Sequence changes in an antibody Fv directed at an Arm DNA-binding domain-containing protein

The starting design was an antibody Fv set against the helices, strands and loops of an Arm DNA-binding domain-containing protein from Prevotella dentalis. All structures and outcomes here were computed, and none was measured in the laboratory. Residues are numbered sequentially along each chain, not by an antibody convention.

Target: MTSMQTQLFISAITCNFNLRRPKVDKPTNVYCVIYQNGKQHYFATGLKVMPEQWNKKKQIAMVSNTLTTLDNRNNNILNDKIKQLKGYYQEYIDYLCNNPDDTDKLYKFIYRDI

Starting design: VH: QVQLVQSGAEVKKPGSSVKVSCKASGYSISDYALHWVRQAPGQGLEWIGYIYLEVGTIEYNQKFKDKATITADESTNTAYMELSSLRSEDTAVYYCARAYDPLAYWGQGTLVTVSS VL: DIQMTQSPSTLSASVGDRVTITCSASSSQELVHWYQQKPGKAPKLLIYTVSNLASGVPARFSGSGSGTEFTLTISSLQPDDFATYYCHQFDGDESTFGQGTKVEVK

Structure prediction before any mutation:
């Protein structure tokens, strides 16, 4: 029972990055959204991206020679934060493999500075 | 650990300016947004603006955009807020606070008194 | 232009009372925080992201809510809990505090 049910439960947990206001013509906040137990949990990245520079499928901000130096710099910072938060998410998932009922630890793993 | 230490109280005349400092220790001031918040005597908290050096962003509450100027110096790990054209209604305690989104760390506050 | 409206503005209570403070947002919010402030002191983060207790905050404090309505509850008021409480949101453009709720001795 428990090993298969644990794997199914954990595999249903997801981590995505969404724009706060995906249709505006200005930089907008990027949020880490973790779906767990029928509820969405939101975590601010503290960083913004122009919606036209966001790749929703790849979950990254564009970096290219057609963008300004400042946009590329800020988009790289955002992409590094996304990588960091995905790492924290994976640590949480690994933790749940041995502690499947301890889902209230999510925020401790993602918001480590609080 | 993380601390925000602000400059001392100021007494100013109307029409003058004041510059309040907020020195961070335990982290690099460039890594997080640093907010300024004021509280007039007996009143609630009022957001002024923030600076986030890593991404080069400075944002102001519209009410304060012609009153406050927020800057920072990475070499001294210190943020500054300058208030210009002071009036008696600018009398308040001014706080700096570090955010990830929640304002988790606060300075001790700086009382600015504007009186003739 | 997000507004946060707290209720009540002032609350008289005795030690041991259950205290409930509400905060109404003018639009749907996800990242709502609560702060405690005592006279002459800086505000202190109490609850972050609706329901999570900050480090060192006693278990008698709890937060709840979604959409536009949020609640701070103190299950059994202690002498240390007489203070002013603020709700707060930051949408990346604007930071908005509620006007505050003063919890005072009955």
């Amino acid at each position: 029972m428990t090993s298969m049910q644990t794997q199914l439960f954990i595999s249903a947990i997801t981590c995505n990055f969404n724009l706060r206001r995906p249709k505006v013509d200005k930089p907008t906040n990027v949020y880490c959204v973790i779906y767990q137990n029928g509820k969405q949990h939101y975590f601010a990245t503290g960083l913004k991206v122009m919606p036209e520079q966001w790749n929703k499928k790849k979950q990254i901000a564009m970096v290219s020679n057609t963008l300004t130096t400042l946009d590329n710099r800020n988009n790289n910072i955002l992409n590094d934060k996304i990588k960091q938060l995905k790492g924290y998410y994976q640590e949480y998932i690994d933790y749940l493999c041995n502690n499947p009922d301890d889902t209230d630890k999510l925020y401790k793993f993602i918001y480590r500075d609080i | 650990q993380v601390q925000l230490v602000q400059s001392g109280a100021e007494v100013k005349k109307p029409g003058s300016s004041v510059k309040v400092s907020c020195k961070a220790s335990g982290y690099s001031i460039s890594d997080y947004a640093l907010h300024w918040v004021r509280q007039a005597p007996g009143q609630g908290l009022e957001w002024i603006g923030y600076i986030y050096l890593e991404v080069g962003t400075i944002e102001y509450n519209q009410k304060f955009k012609d009153k406050a100027t927020i800057t920072a110096d990475e070499s001294t790990n210190t943020a500054y807020m300058e208030l210009s054209s002071l009036r008696s209604e600018d009398t308040a305690v001014y706080y700096c606070a570090r955010a990830y989104d929640p304002l988790a760390y606060w300075g001790q506050g700086t009382l600015v008194t504007v009186s003739s | 232009d997000i507004q946060m409206t707290q209720s009540p503005s002032t609350l008289s209570a005795s030690v041991g009372d259950r205290v409930t403070i509400t905060c109404s947002a003018s639009s749907s919010q996800e990242l709502v925080h609560w702060y405690q402030q005592k006279p002459g002191k800086a505000p202190k983060l109490l609850i972050y992201t609706v329901s999570n207790l900050a480090s060192g905050v006693p278990a008698r404090f709890s937060g709840s809510g979604s959409g536009t309505e949020f609640t701070l509850t103190i299950s059994s008021l202690q002498p240390d809990d007489f203070a002013t409480y603020y709700c707060h949101q930051f949408d990346g453009d604007e930071s908005t505090f509620g006007q505050g709720t003063k919890v005072e001795v009955k």

Heavy-chain CDR-H2 lay against target Leu47, Arg73, Asn74 and Ile77, while CDR-H3 reached target Ala44, Lys81 and the terminal stretch from Tyr111 to Ile114. The light chain covered target Tyr31, Tyr42 and Tyr107, and its CDR-L3 formed salt bridges with target Arg21 and Lys48. Each trial was compared with the baseline, the best design up to that point.

Trial 1. Heavy-chain Y100D replaced a CDR-H3 tyrosine that hydrogen-bonded to target Lys81 and packed against Lys81 and Tyr111. The change was predicted to be harmless, but without a gain it was not kept. The aspartate touched target Ile114 and sat near the like-charged Asp113; these contacts do not explain why it was tolerated.

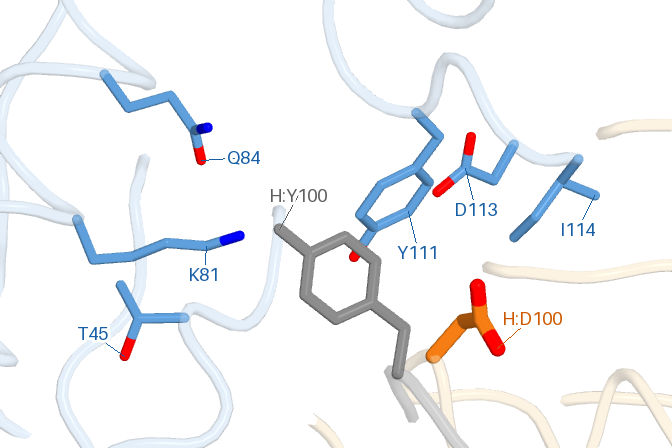
Heavy-chain Y100D near target Lys81, Tyr111, Asp113 and Ile114, with the old side chain gray, the new one orange and target residues blue. In every panel, a dashed line is a polar contact in that particular model; the text counts only contacts that most of the models share.

Trial 2. Heavy-chain Y50F, Y52G and E54D altered CDR-H2 together. Tyr50 had grazed target Lys48, Tyr52 had rested on Leu47, and Glu54 had lain against Ile77 while making a backbone hydrogen bond to Arg73. Predicted binding was far weaker, and the set was discarded. The Fv could not be placed reliably, and no single change could be blamed.

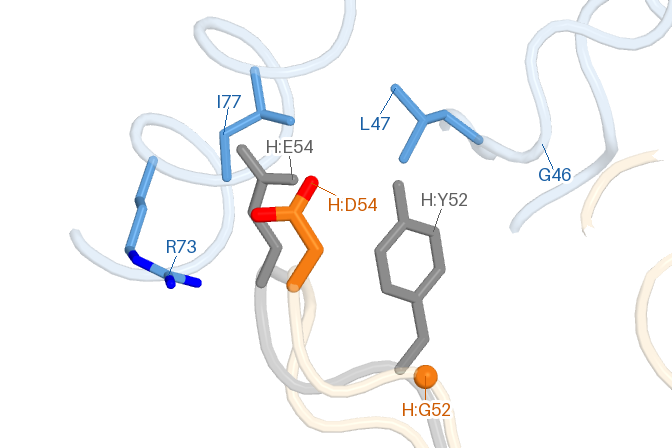
Heavy-chain E54D and Y52G with target Gly46, Leu47, Arg73 and Ile77.

Trial 3. Heavy-chain G56I added a side chain at a CDR-H2 position with no steady target contact. The modelled interface improved, and this design became the baseline. Ile56 packed against helical Arg73 of the target, probably gaining nonpolar contact with the arginine's hydrocarbon stem.

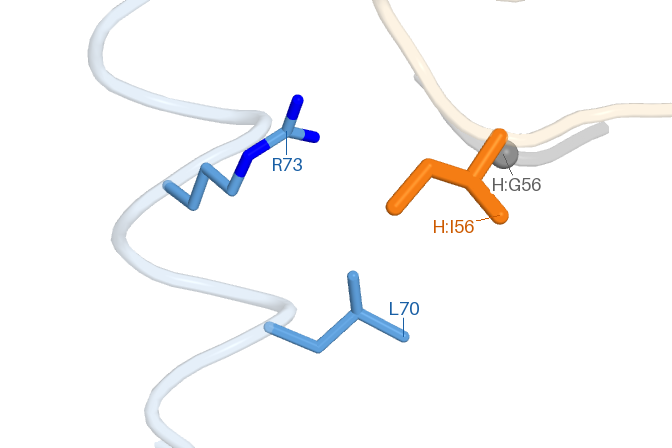
Heavy-chain G56I beside target Leu70 and Arg73.

Trial 4. Light-chain Y48K replaced a framework tyrosine nestled against target Tyr107, Tyr111 and Ile114. It was predicted to destabilize the complex severely and was dropped. No dependable pose emerged, presumably because a flexible, charged lysine could not substitute for a ring in this hydrophobic cluster.

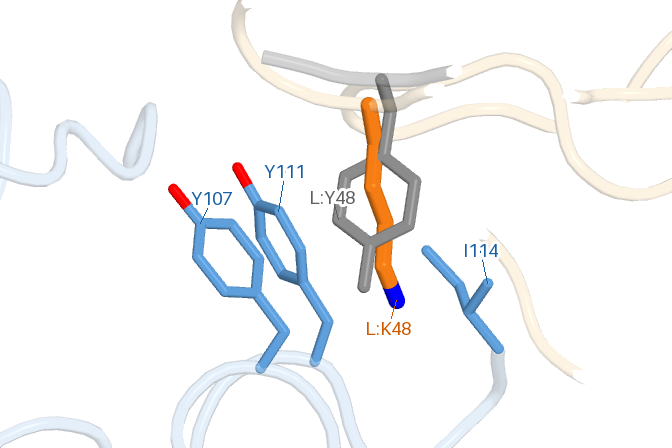
Light-chain Y48K with target Tyr107, Tyr111 and Ile114.

Trial 5. Heavy-chain P102D exchanged the CDR-H3 proline that leaned on target Ile114. The modelled interface deteriorated sharply, so proline stayed. Aspartate scarcely reached Ile114, although heavy-chain Arg98 gained a salt bridge to target Asp113. Losing both nonpolar contact and proline's backbone restraint may have outweighed that gain.

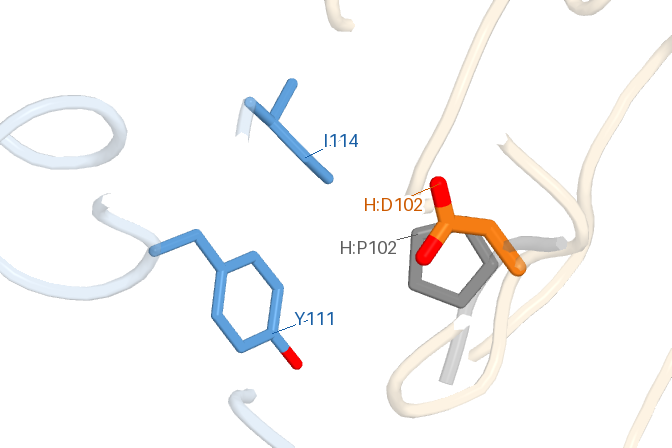
Heavy-chain P102D near target Tyr111 and Ile114.

Trial 6. Heavy-chain P102L put leucine in place of the same proline against target Ile114. This was predicted to be harmful and was not retained. Leucine contacted target Tyr111 and Ile114, and light-chain Glu30 gained a salt bridge to target Arg20. Hydrophobicity thus seemed to limit the damage, with proline's compact, rigid shape mattering as well.

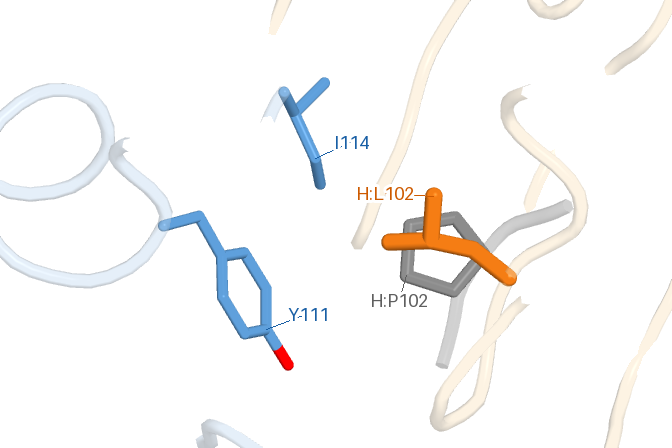
Heavy-chain P102L near target Tyr111 and Ile114.

Trial 7. Heavy-chain D101S shortened a CDR-H3 residue that packed against Ala44 in a target strand. Predicted binding was essentially unchanged, and the baseline stood. Serine only brushed Ala44, and light-chain Asp93 lost a salt bridge to target Lys26, suggesting that neither contact contributed much.

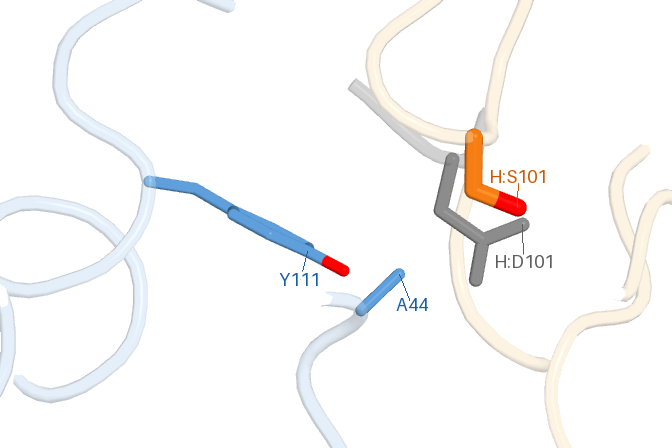
Heavy-chain D101S with target Ala44 and Tyr111.

Trial 8. Heavy-chain Y100F was combined with light-chain T49W and G92D. The original tyrosine had contacted target Lys81 and Tyr111, the threonine had met Tyr107, and the glycine had skimmed Asn29 and Lys48. The set was predicted to be very harmful and was rejected. The Fv shifted: heavy-chain Phe100 moved to target Asn29 and Gly46, while light-chain Trp49 met target Tyr31 and Tyr42 through Ala44. Light-chain Asp92 hydrogen-bonded to target Thr28, Asn29 and Lys48, but heavy-chain Asp101 and Pro102 lost their packing. The new contacts apparently did not make up for the original arrangement.

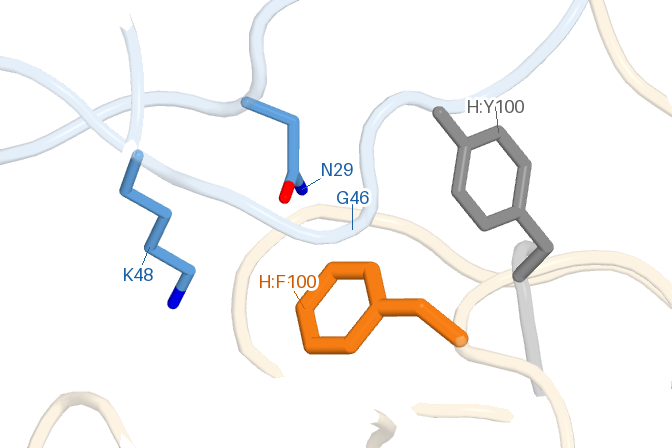
Heavy-chain Y100F with target Asn29, Gly46 and Lys48, the old binder laid onto the new pose.

Trial 9. Heavy-chain Y52T removed the CDR-H2 ring that rested on target Leu47. Predicted binding was weaker, so tyrosine remained. Threonine held no steady contact, probably being too short to reach Leu47, and a new salt bridge from heavy-chain Arg98 to target Asp113 did not compensate.

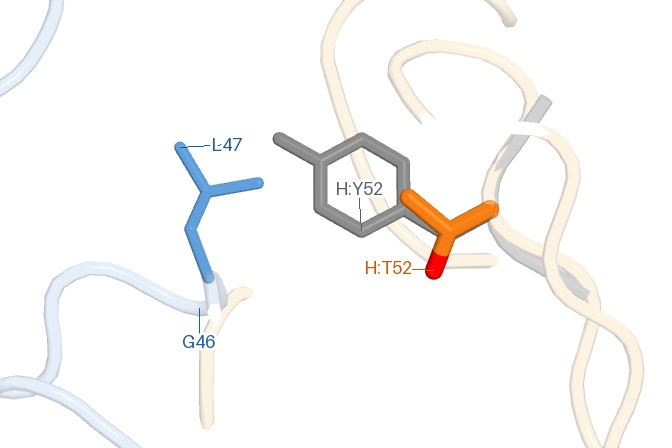
Heavy-chain Y52T beside target Gly46 and Leu47.

Trial 10. Heavy-chain V55N, Y100W and D101L were made together. Val55 had touched target Leu47, Asn74 and Ile77, Tyr100 had engaged Lys81 and Tyr111, and Asp101 had met Ala44. The combination was predicted to destabilize the complex greatly and was abandoned. Its placement was uncertain. Added polarity in CDR-H2 or added bulk in CDR-H3 could have been responsible.

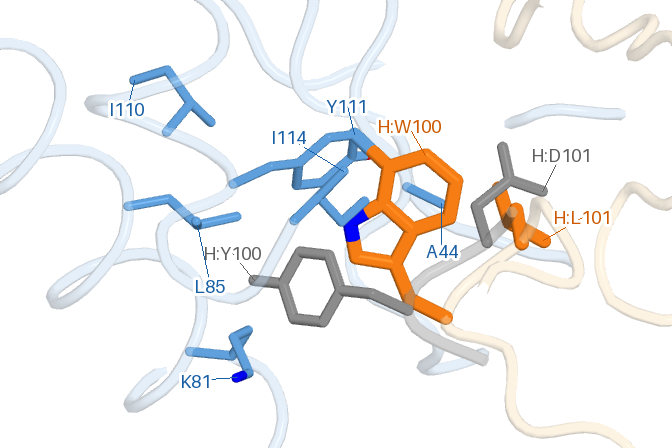
Heavy-chain Y100W and D101L among target Ala44, Lys81, Leu85, Ile110, Tyr111 and Ile114.

Trial 11. Heavy-chain E54W enlarged the CDR-H2 residue that lay on target Ile77 and made a backbone hydrogen bond to Arg73. The modelled interface was about as good as before, and the change was not adopted. Tryptophan preserved both contacts, suggesting that neither depended on the glutamate's charge.

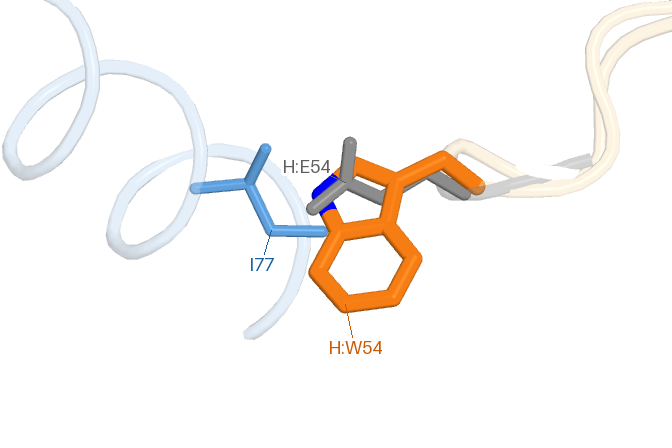
Heavy-chain E54W against target Ile77.

Trial 12. Heavy-chain D101Y introduced a ring where aspartate had touched target Ala44. Predicted binding weakened, leaving the baseline in place. Tyrosine still contacted Ala44, and the bridge from light-chain Asp93 to target Lys26 disappeared. Since that bridge was also lost with the tolerated serine, bulk was the likelier problem.

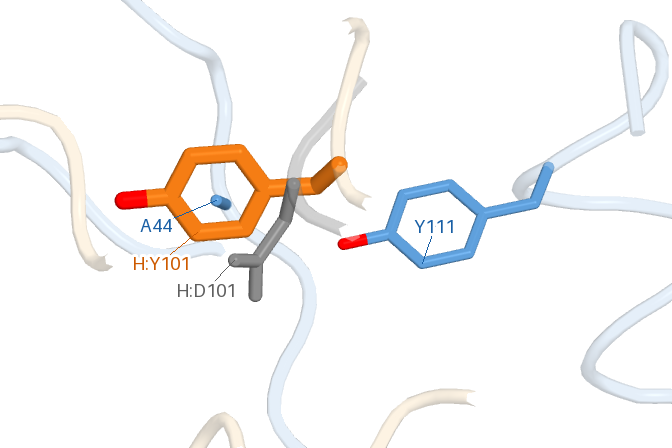
Heavy-chain D101Y with target Ala44 and Tyr111.

Trial 13. Heavy-chain A33Q lengthened a CDR-H1 residue that had no consistent target contact. It was predicted to stabilize the complex and joined G56I in the baseline. Glutamine hydrogen-bonded to the backbone of Gly46 in a target loop, which glycine's lack of a side chain presumably left accessible. The gain came despite loss of the bridge between light-chain Asp93 and target Lys26.

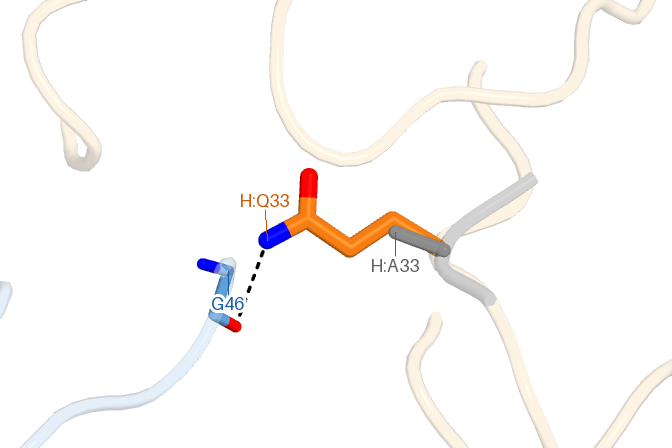
Heavy-chain A33Q beside target Gly46.

Trial 14. Heavy-chain D31S removed a charge from a CDR-H1 position that did not steadily touch the target. The change was predicted to be neutral and was not carried forward. Serine likewise found no partner, consistent with a position outside the interface.

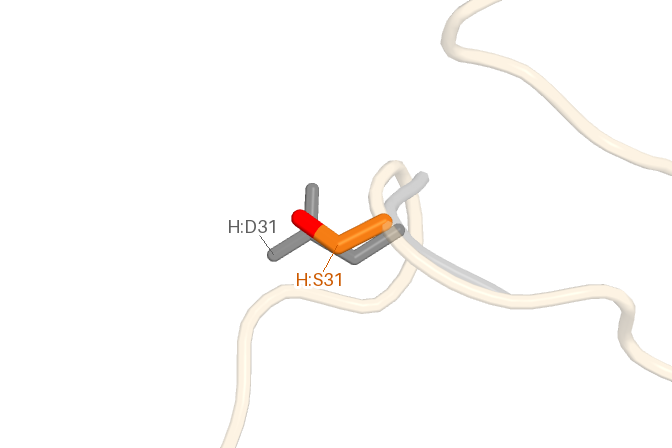
Heavy-chain D31S, with no target residue close enough to be drawn.

Trial 15. Heavy-chain Y32D and R98Y accompanied light-chain Y48K. Both original heavy-chain residues had hydrogen-bonded to target Asp113, Arg98 through the target's backbone, and the light-chain tyrosine had lain against target Tyr107, Tyr111 and Ile114. The modelled interface deteriorated greatly, and all three were discarded. Neither heavy-chain replacement held a contact, and heavy-chain Tyr100 and Pro102 lost packing on target Lys81 and Ile114. Light-chain Lys48 touched target Tyr111 and bridged to Asp113, while light-chain Thr49 hydrogen-bonded to that same tyrosine. The result agreed with trial 4, though the heavy-chain changes may have contributed.

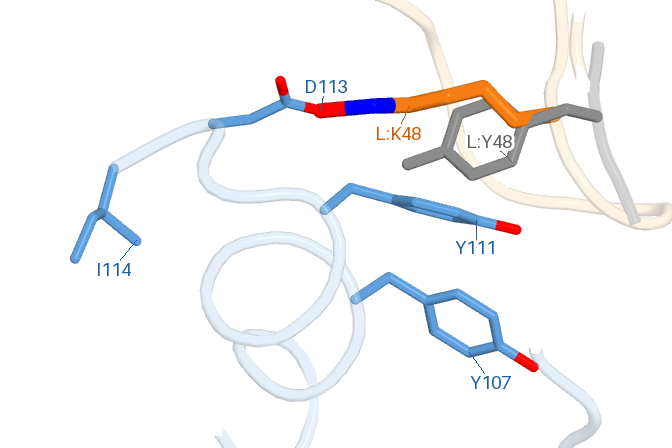
Light-chain Y48K with target Tyr107, Tyr111, Asp113 and Ile114.

Trial 16. Heavy-chain E54K and I58T were combined with light-chain S51D. Only the glutamate had steadily contacted the target, at Arg73 and Ile77. Predicted binding was stronger, and all three were kept. Heavy-chain Lys54 preserved those contacts, heavy-chain Thr58 made none, and light-chain Asp51 in CDR-L2 formed a salt bridge with target Lys39. That charge pair was a plausible source of the gain, but it was not tested alone.

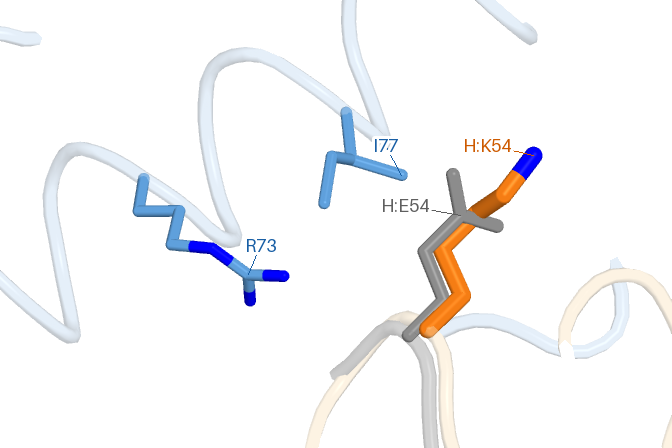
Heavy-chain E54K with target Arg73 and Ile77.

The best design came from trial 16 and carried heavy-chain A33Q, E54K, G56I and I58T with light-chain S51D. Its interface was modelled with confidence, and its predicted binding was far stronger than that of the starting design.

Final design: VH: QVQLVQSGAEVKKPGSSVKVSCKASGYSISDYQLHWVRQAPGQGLEWIGYIYLKVITTEYNQKFKDKATITADESTNTAYMELSSLRSEDTAVYYCARAYDPLAYWGQGTLVTVSS VL: DIQMTQSPSTLSASVGDRVTITCSASSSQELVHWYQQKPGKAPKLLIYTVDNLASGVPARFSGSGSGTEFTLTISSLQPDDFATYYCHQFDGDESTFGQGTKVEVK

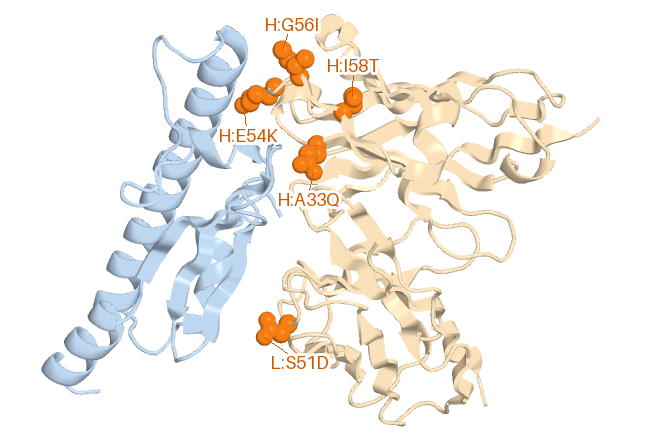
The final complex, with the target pale blue, the binder pale orange and side chains that differ from the start as orange spheres.

The predictions favored a binder that covered the target's nonpolar surfaces with well-fitted side chains: light-chain Tyr48 against target Tyr107, Tyr111 and Ile114, heavy-chain Pro102 against target Ile114, and heavy-chain Tyr52 against target Leu47. They also favored reaching out from unused positions, with hydrophobic heavy-chain Ile56 at target Arg73 and polar heavy-chain Gln33 at the target Gly46 backbone. Acidic binder residues paired with target Arg21, Lys39 and Lys48, and heavy-chain Tyr32 and Arg98 held target Asp113, although none of these binder residues was changed alone. Heavy-chain positions 31, 54 and 100 tolerated the single changes tried. The predictions argued against charge at light-chain 48 or heavy-chain 102, a short side chain at heavy-chain 52, and a bulky one at heavy-chain 101.